Antibody Fv design against Arabidopsis thaliana Glutaredoxin-C1

The surface of Glutaredoxin-C1 covered by this antibody Fv comprises a tyrosine-bearing loop, the start of the following helix and a neighboring acidic loop. All structures and binding outcomes described here come from prediction rather than experiment.

Target sequence: MGSMFSGNRMSKEEMEVVVNKAKEIVSAYPVVVFSKTYCGYCQRVKQLLTQLGATFKVLELDEMSDGGEIQSALSEWTGQTTVPNVFIKGNHIGGCDRVMETNKQGKLVPLLTEAGAIADNSSQL

Starting Fv: VH: EVQLQQSGAELVKPGASVKISCKASGYTFTSYAINWVKQSRGKSLEWIGYILPRNGYTNYNQRFKGKATLTVDKSSSTAYIQLNSLTSEDSAVYYCARQDKKLGFGFDYWGQGTSVTVSS VL: DIVMTQTTSSLSASLGDRVTISCRASQDVFEFLNWYQQKPDGTVKLLLYYTNNLGSGVPSRFSGSGSGTDYSLTISNLEPEDIATYYCQQVIDETYTFGGGTKLEIK

The two are predicted to dock like this:
């Protein structure tokens, strides 16, 4: 796949390929954060996950040759056009506001633990 | 010593295009984003967009899509902004600035600015 | 877009004064807020980043504070070289909105 960073429209077939790529990425890691390198909301999500002791995979779309295509595919698949775009155990969580809300509700750490992103030996606290 | 040296002032007619250069020195050009900022006379700073020199990735303020085009030449460590279909609303000083992720995404070094005057 | 408001557009103070410049965001910016100094000749410098960290070579008489939607820049011992316009900027999202600026003059 060549670089489509210039914003060329993908065919329906090309879109399906990139959507499947995104699905493979999110299934391969307990937590995936699609991000851009100069995004404050992205930094805030990464800081929270780090503070919680989570292992997470970051894809910096602005540093990837197919980052624009992946962002379009995420929009097609999930309805979310923005970064950060966060998945836990393959399930779409949402952007920064959704991650922060999930954490406020006390639901984020359990999701991270269930996904294997936080060590299950955490009972030693 | 980090420096961003911009090309000189431009006096142009409505409907023309202009291309402003920003030559970087004193650091690894491909390691930092270059941002462009507009300042109309007596007005605030307005962000135009950034470009990543390593791969040419651009991110634009929606207001400037179609007006501005950001490019780089890595071999000369130079960033460019091209402004198209100029009107009097485009008369302003245009700055380039380096952005540092470690400094709160701050624009830590700025060019001297390039004045563009669009007159009939 | 996140609107950044500096309600004071122009401020006069005496040498040695303590001066505070305010900046309000239209929504929480989570301390992703920077301050810039623009000298009368147009030269722009990063003063403070991430609310309260000093930029390179910035004297310790400059300080920043704030959280949520309300932020400020303080100059604790105003000097002649501080004649400038001061801008806040949010960097929480990729619109990078600047405040309207506060022009500081010395009496």
């Amino acid at each position: 796949m060549g670089s489509m960073f210039s914003g060329n429209r993908m065919s329906k077939e090309e879109m399906e390929v990139v959507v499947n790529k995104a699905k493979e990425i999110v299934s391969a890691y307990p937590v995936v954060v699609f991000s851009k390198t100069y995004c404050g909301y992205c930094q805030r999500v990464k800081q929270l996950l780090t503070q919680l002791g989570a292992t997470f995979k970051v894809l910096e779309l602005d540093e990837m040759s197919d980052g624009g295509e992946i962002q379009s595919a995420l929009s097609e698949w999930t309805g979310q056009t923005t970064v950060p775009n966060v998945f836990i155990k393959g399930n779409h969580i949402g952007g920064c506001d959704r991650v922060m809300e999930t954490n406020k509700q006390g639901k984020l750490v359990p999701l991270l633990t269930e996904a294997g992103a936080i060590a299950d030996n955490s009972s030693q606290l | 010593e980090v420096q961003l040296q911009q090309s000189g002032a431009e006096l142009v007619k409505p409907g023309a295009s202009v291309k402003i250069s920003c030559k970087a020195s004193g650091y690894t050009f491909t390691s930092y984003a270059i941002n462009w900022v507009k300042q109309s006379r007596g007005k605030s700073l307005e962000w135009i967009g950034y470009i990543l020199p390593r791969n040419g990735y651009t991110n634009y303020n929606q207001r400037f899509k179609g007006k501005a085009t950001l490019t780089v030449d890595k071999s000369s460590s130079t960033a460019y902004i091209q402004l198209n279909s100029l009107t009097s609303e485009d008369s302003a000083v245009y700055y380039c600035a380096r952005q540092d992720k470690k400094l709160g995404f701050g624009f830590d070094y700025w060019g001297q600015g390039t004045s563009v005057t669009v007159s009939s | 877009d996140i609107v950044m408001t500096q309600t004071t557009s122009s401020l006069s103070a005496s040498l040695g004064d303590r001066v505070t410049i305010s900046c309000r965001a239209s929504q929480d910016v989570f301390e992703f807020l920077n301050w810039y100094q623009q000298k009368p000749d147009g030269t722009v410098k990063l003063l403070l980043y991430y609310t309260n960290n000093l930029g390179s070579g910035v004297p310790s008489r400059f300080s920043g504070s704030g959280s949520g939607t309300d932020y400020s820049l303080t100059i604790s011992n105003l000097e002649p070289e501080d004649i400038a316009t001061y801008y806040c900027q949010q960097v929480i999202d990729e619109t990078y909105t600047f405040g309207g600026g506060t022009k500081l003059e010395i009496k």

The prefixes H: and L: mark the binder's heavy and light chains, and unprefixed residues belong to the target. Numbering is sequential along each chain, not by an antibody scheme. At the outset, the heavy chain surrounds Tyr38 and reaches Asp62 and Glu63, while the light chain covers Gly40, Tyr41, Gln43 and Arg44 on the helix. Each variant is made from and compared with the parent sequence, the best design up to that point.

The first variant, H:Ser31Glu with H:Ala33Asn and L:Val91Pro, is computed to be unfavorable. H:Asn33 keeps alanine's packing and backbone hydrogen bond with Tyr38, and the other two positions remain marginal contacts. Nearby, L:Glu94 trades contact with Cys39 for a salt bridge to Lys36. These changes do not clearly explain the decline.

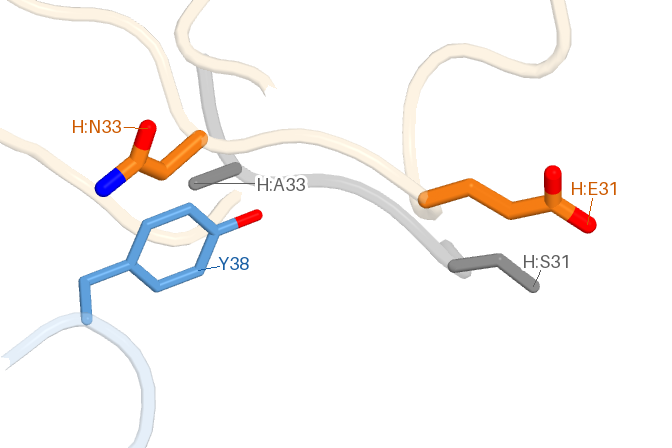
H:Ala33Asn and H:Ser31Glu beside Tyr38, with old side chains in gray, new ones in orange and target residues in blue. The close-ups each come from a single predicted structure, whose polar contacts are dashed; the description keeps to bonds found in a majority of the models.

H:Lys102Ser leaves predicted binding about the same. Neither side chain at this CDR-H3 position steadily engages the target, which probably makes the charge dispensable. The parent sequence keeps lysine.

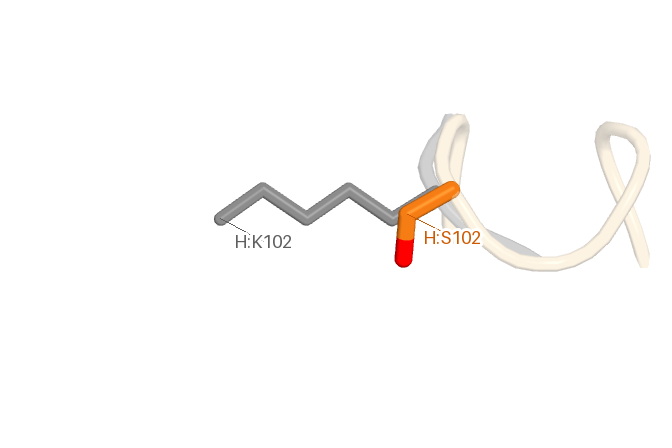
H:Lys102Ser, with no target residue near enough to draw.

H:Gln99Ile is predicted to strengthen binding and is carried forward. Both residues lie against Tyr38 from CDR-H3, but a nonpolar side chain plausibly suits the aromatic ring better than a polar amide. Contact with Lys36 shifts as L:Glu94 packs there in place of H:Tyr57, and H:Lys101 leaves Thr37.

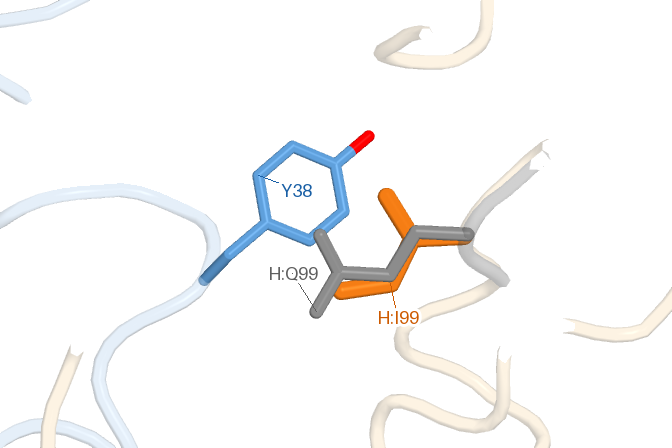
H:Gln99Ile next to Tyr38.

Combining L:Phe30Trp, L:Glu94Ile and L:Tyr96Ile is computed to be roughly neutral, and the parent sequence stands. The tryptophan stays on Arg44 and exchanges Tyr41 for Met100, while L:Ile94 keeps Lys36 and Cys39 but loses Tyr38. The hydrogen bond from L:Tyr96 to the Tyr38 backbone disappears, perhaps offset by a new backbone bond between L:Val91 and Gly40.

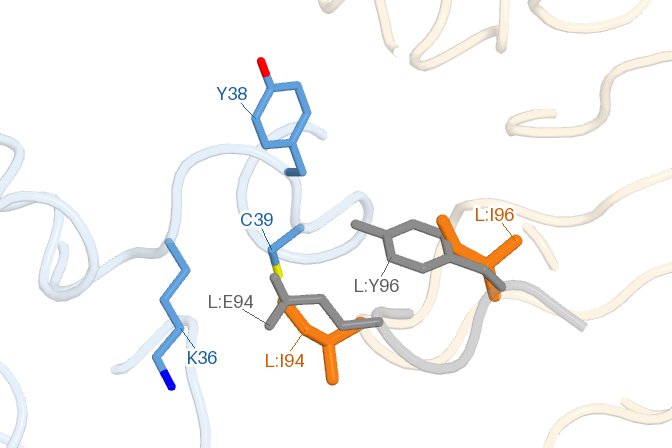
L:Glu94Ile and L:Tyr96Ile with Lys36, Tyr38 and Cys39.

A variant carrying H:Arg54Ala, H:Tyr57Asn and H:Phe105Trp is far less likely to bind, by the model. H:Ala54 gives up a glancing contact with Glu63. H:Asn57 hydrogen-bonds to the Asp62 and Met64 backbone, but lacks tyrosine's bond to Lys36 and its packing against Asp62. H:Trp105 bonds to the Thr37 backbone while leaving Cys39 and Gly40, and H:Leu52 comes off Tyr38. The new hydrogen bonds apparently fail to make up for lost packing.

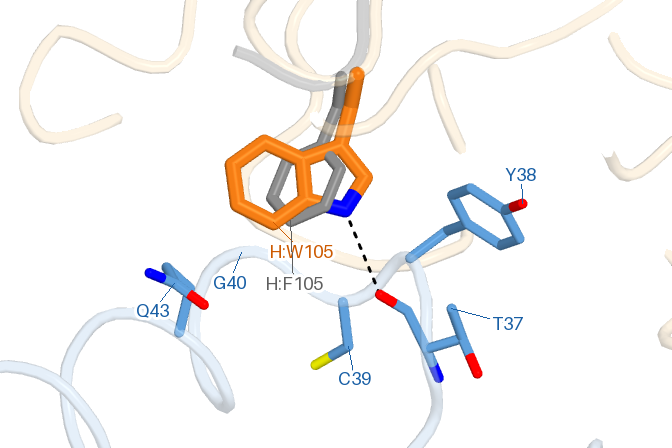
H:Phe105Trp among Thr37, Tyr38, Cys39, Gly40 and Gln43.

Together, H:Leu52Lys, H:Tyr57Trp and L:Phe32Tyr are computed to be favorable, and all enter the parent sequence. Lysine's long hydrocarbon stem preserves leucine's contacts with Tyr38 and Asp62, while its charged tip adds salt bridges to Asp62 and Glu63 and a hydrogen bond to Thr37. H:Trp57 loses the bond to Lys36 but spreads over Leu61, Asp62 and Gly67. L:Tyr32 retains the ring's contacts and adds a hydrogen bond to Gln43. Adding polar partners while keeping the packing may explain the gain, though no single substitution can be credited.

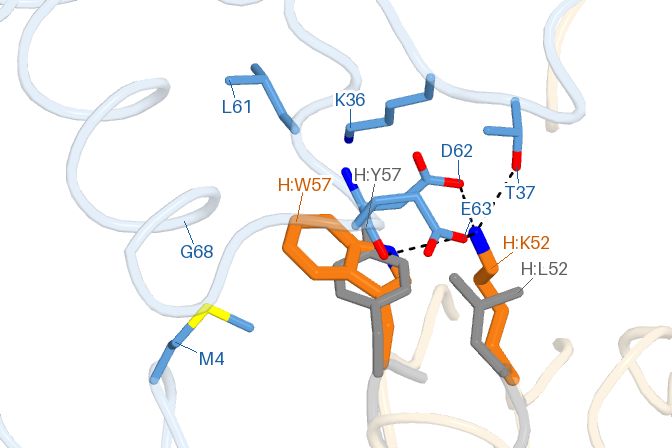
H:Tyr57Trp and H:Leu52Lys with target residues including Lys36, Thr37, Leu61, Asp62 and Glu63.

H:Ser31Ala, H:Asn55Arg and L:Asp93Glu are jointly predicted to weaken binding greatly. In the parent sequence, H:Ser31 grazes Tyr38, H:Asn55 hydrogen-bonds to the Asp62 backbone and L:Asp93 rests against Tyr41. The variant cannot be placed reliably on the target, so disruption of the asparagine's bond is only one possible cause.

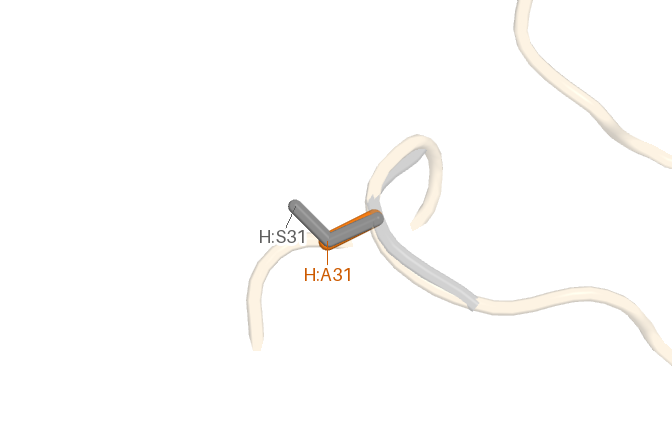
H:Ser31Ala overlaid on the parent sequence's pose, with no target residue close enough to show.

With H:Ile99Val, L:Ile92Gly and L:Asp93Ser, the Fv is more likely to bind, by the model, and becomes the parent sequence. H:Val99 still meets Tyr38, and L:Ser93 still meets Tyr41. L:Gly92 sheds isoleucine's packing against the helix but keeps the backbone hydrogen bonds to Gly40 and Tyr41. Tyr41 gains L:Ile2 and the L:Asp28 backbone as partners while losing its bond to L:Gln27, and L:Phe30 reaches Cys96. Smaller side chains may let the light chain settle more snugly, even though H:Trp57 leaves Gly67 and L:Glu94 leaves Tyr38.

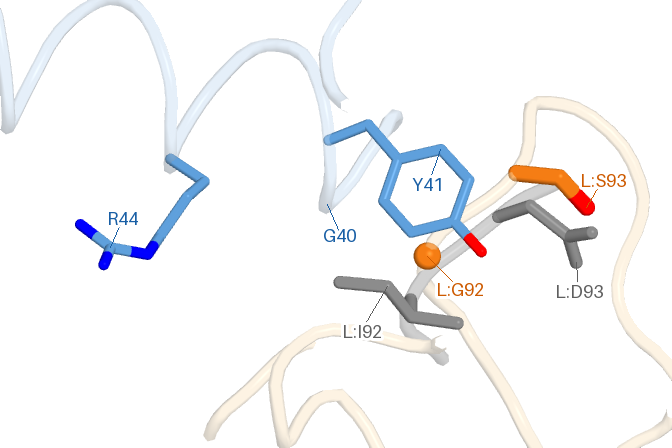
L:Ile92Gly and L:Asp93Ser beside Gly40, Tyr41 and Arg44.

The combination of L:Tyr32Thr, L:Tyr50Val and L:Gly92Val is computed to be unfavorable. Threonine loses the packing and hydrogen bonds that L:Tyr32 makes with Gly40, Gln43 and Arg44, and L:Val50 loses a faint contact with Arg44. L:Val92 keeps the backbone bonds and adds packing against Gly40 and Tyr41, seemingly too little to replace the missing ring.

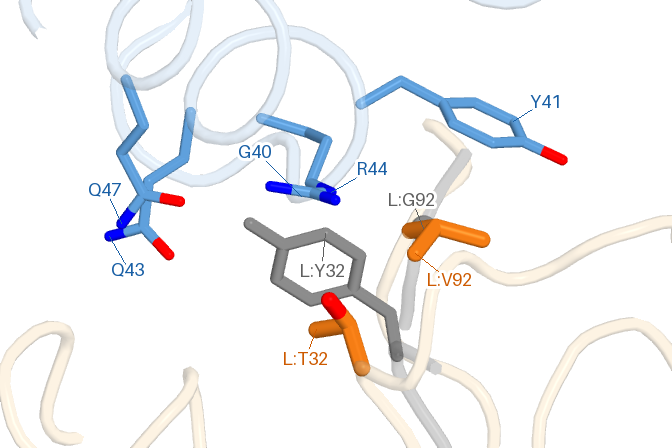
L:Gly92Val and L:Tyr32Thr with Gly40, Tyr41, Gln43, Arg44 and Gln47.

Introducing H:Phe105Trp, L:Tyr32Phe and L:Tyr50Trp is predicted to weaken binding sharply. This time H:Trp105 keeps phenylalanine's partners, but L:Phe32 has no hydrogen bonds to the helix and no contact with Gln43. L:Trp50 makes no lasting contact, and packing lapses between H:Lys52 and Asp62 and between L:Phe30 and Asp97. The missing L:Tyr32 hydroxyl is a plausible contributor, as is the extra bulk of tryptophan.

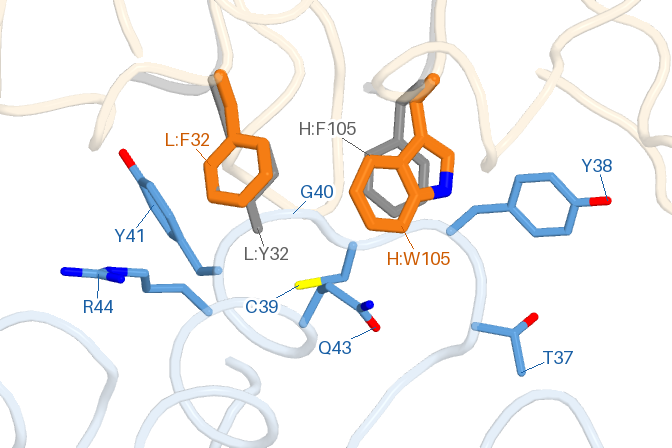
H:Phe105Trp and L:Tyr32Phe near Thr37 through Tyr41, Gln43 and Arg44.

L:Asp28Tyr, L:Val29Ile and L:Tyr50Arg make the Fv much less likely to bind, by the model. Previously, the L:Asp28 backbone bonds to Tyr41, L:Val29 brushes the same residue and L:Tyr50 skims Arg44. An arginine near Arg44 could be repelled, but the variant yields no dependable complex in which to check this.

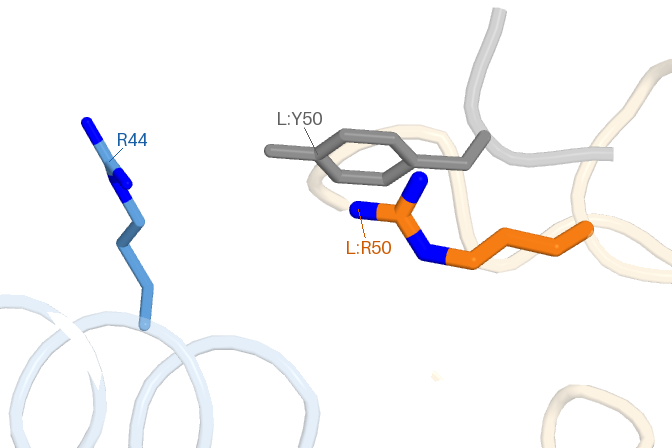
L:Tyr50Arg and the target's Arg44.

The variant with L:Tyr32Lys, L:Val91Glu and L:Glu94Lys is computed to be highly unfavorable. Its placement is uncertain, leaving only the old contacts as a guide. It removes the L:Tyr32 ring from the helix and puts a charge where the L:Val91 backbone bonds to Gly40. It also reverses the charge of L:Glu94, which forms a salt bridge with Lys36 and hydrogen bonds to Gln71 and the Val83 backbone. Any of these could be responsible.

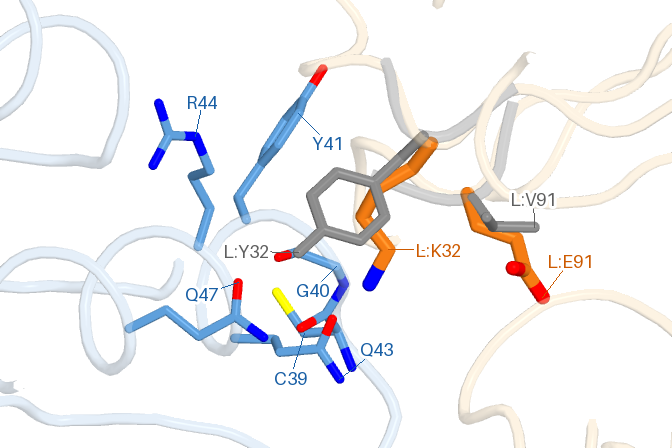
L:Tyr32Lys and L:Val91Glu overlaid on the parent sequence's pose, near Cys39, Gly40, Tyr41, Gln43 and Arg44.

For L:Gln27Leu, predicted binding is essentially unchanged, and glutamine stays. It has only a slight contact with Tyr41 in this parent sequence and leucine has no steady one, so little appears to be at stake.

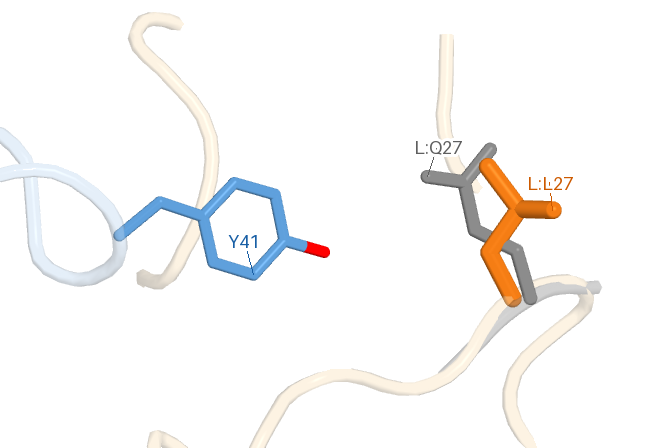
L:Gln27Leu near Tyr41.

L:Tyr32Phe, now with L:Gly92Arg and L:Ser93Asp, is predicted to weaken binding severely. Phenylalanine again forfeits the hydrogen bonds to the helix. L:Arg92 keeps the backbone bonds and adds packing and a hydrogen bond with Tyr41, but L:Asp93 makes only loose contacts. L:Ile2 and L:Asp28 lose Tyr41, and L:Phe30 loses Cys96. These are the contacts that arrived with glycine and serine, suggesting that small residues here help seat the light chain.

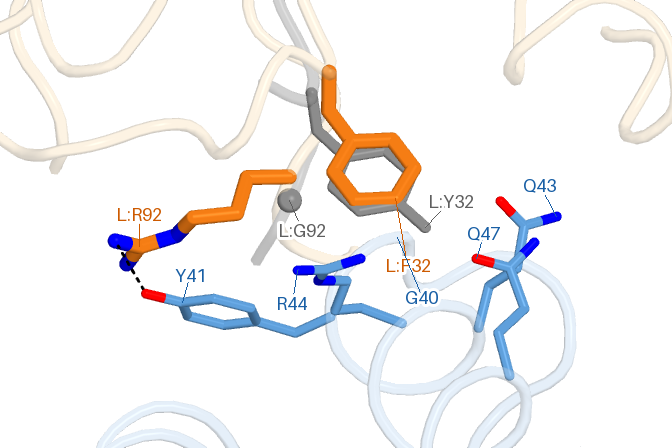
L:Tyr32Phe and L:Gly92Arg beside Gly40, Tyr41, Gln43, Arg44 and Gln47.

An Fv bearing L:Val29Ile, L:Val91Asp and L:Glu94Met is far less likely to bind, by the model. No trustworthy arrangement of the complex emerges. L:Val29 is only a marginal contact, whereas methionine cannot reproduce the salt bridge from L:Glu94 to Lys36. Since isoleucine was tolerated there in an earlier background, the new acid beside Gly40 is also a suspect.

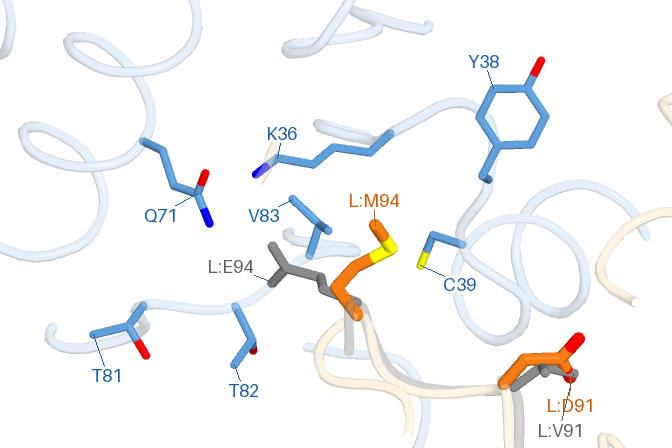
L:Glu94Met and L:Val91Asp with target residues including Lys36, Tyr38, Cys39, Gln71 and Val83.

The best design overall carries H:Leu52Lys, H:Tyr57Trp, H:Gln99Val, L:Phe32Tyr, L:Ile92Gly and L:Asp93Ser. Its interface is confidently predicted, and it is far more likely to bind than the starting Fv, by the model.

Final Fv: VH: EVQLQQSGAELVKPGASVKISCKASGYTFTSYAINWVKQSRGKSLEWIGYIKPRNGWTNYNQRFKGKATLTVDKSSSTAYIQLNSLTSEDSAVYYCARVDKKLGFGFDYWGQGTSVTVSS VL: DIVMTQTTSSLSASLGDRVTISCRASQDVFEYLNWYQQKPDGTVKLLLYYTNNLGSGVPSRFSGSGSGTDYSLTISNLEPEDIATYYCQQVGSETYTFGGGTKLEIK

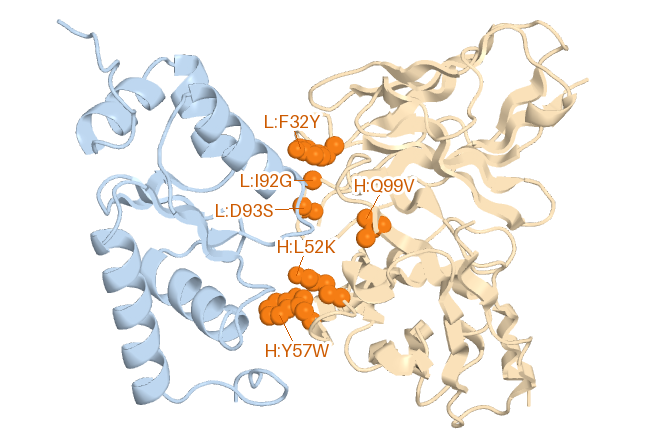
The whole final complex, with the target in pale blue, the binder in pale orange and side chains that differ from the start as orange spheres.

Against this target, the predictions favor enclosing Tyr38 with H:Ala33, H:Tyr50, H:Phe105 and a branched nonpolar residue at H:99, where isoleucine is the only improvement tested alone. At the acidic loop, they favor a positive H:Lys52 facing Asp62 and Glu63, a broad H:Trp57 ring and retention of H:Arg54 and H:Asn55. On the helix, they favor tyrosine at L:32 for both its ring and its hydroxyl, with small residues at L:92 and L:93 where the binder's backbone meets Gly40 and Tyr41. The acidic L:Glu94 complements Lys36.

The predictions argue against replacing L:Tyr32, enlarging L:Gly92, placing an acid at L:91 or putting tryptophan at H:105. Every variant that replaces L:Tyr50 also fares worse, despite that residue's slight contact. All of these cautions rest on variants with several substitutions, so the individual causes remain inferences.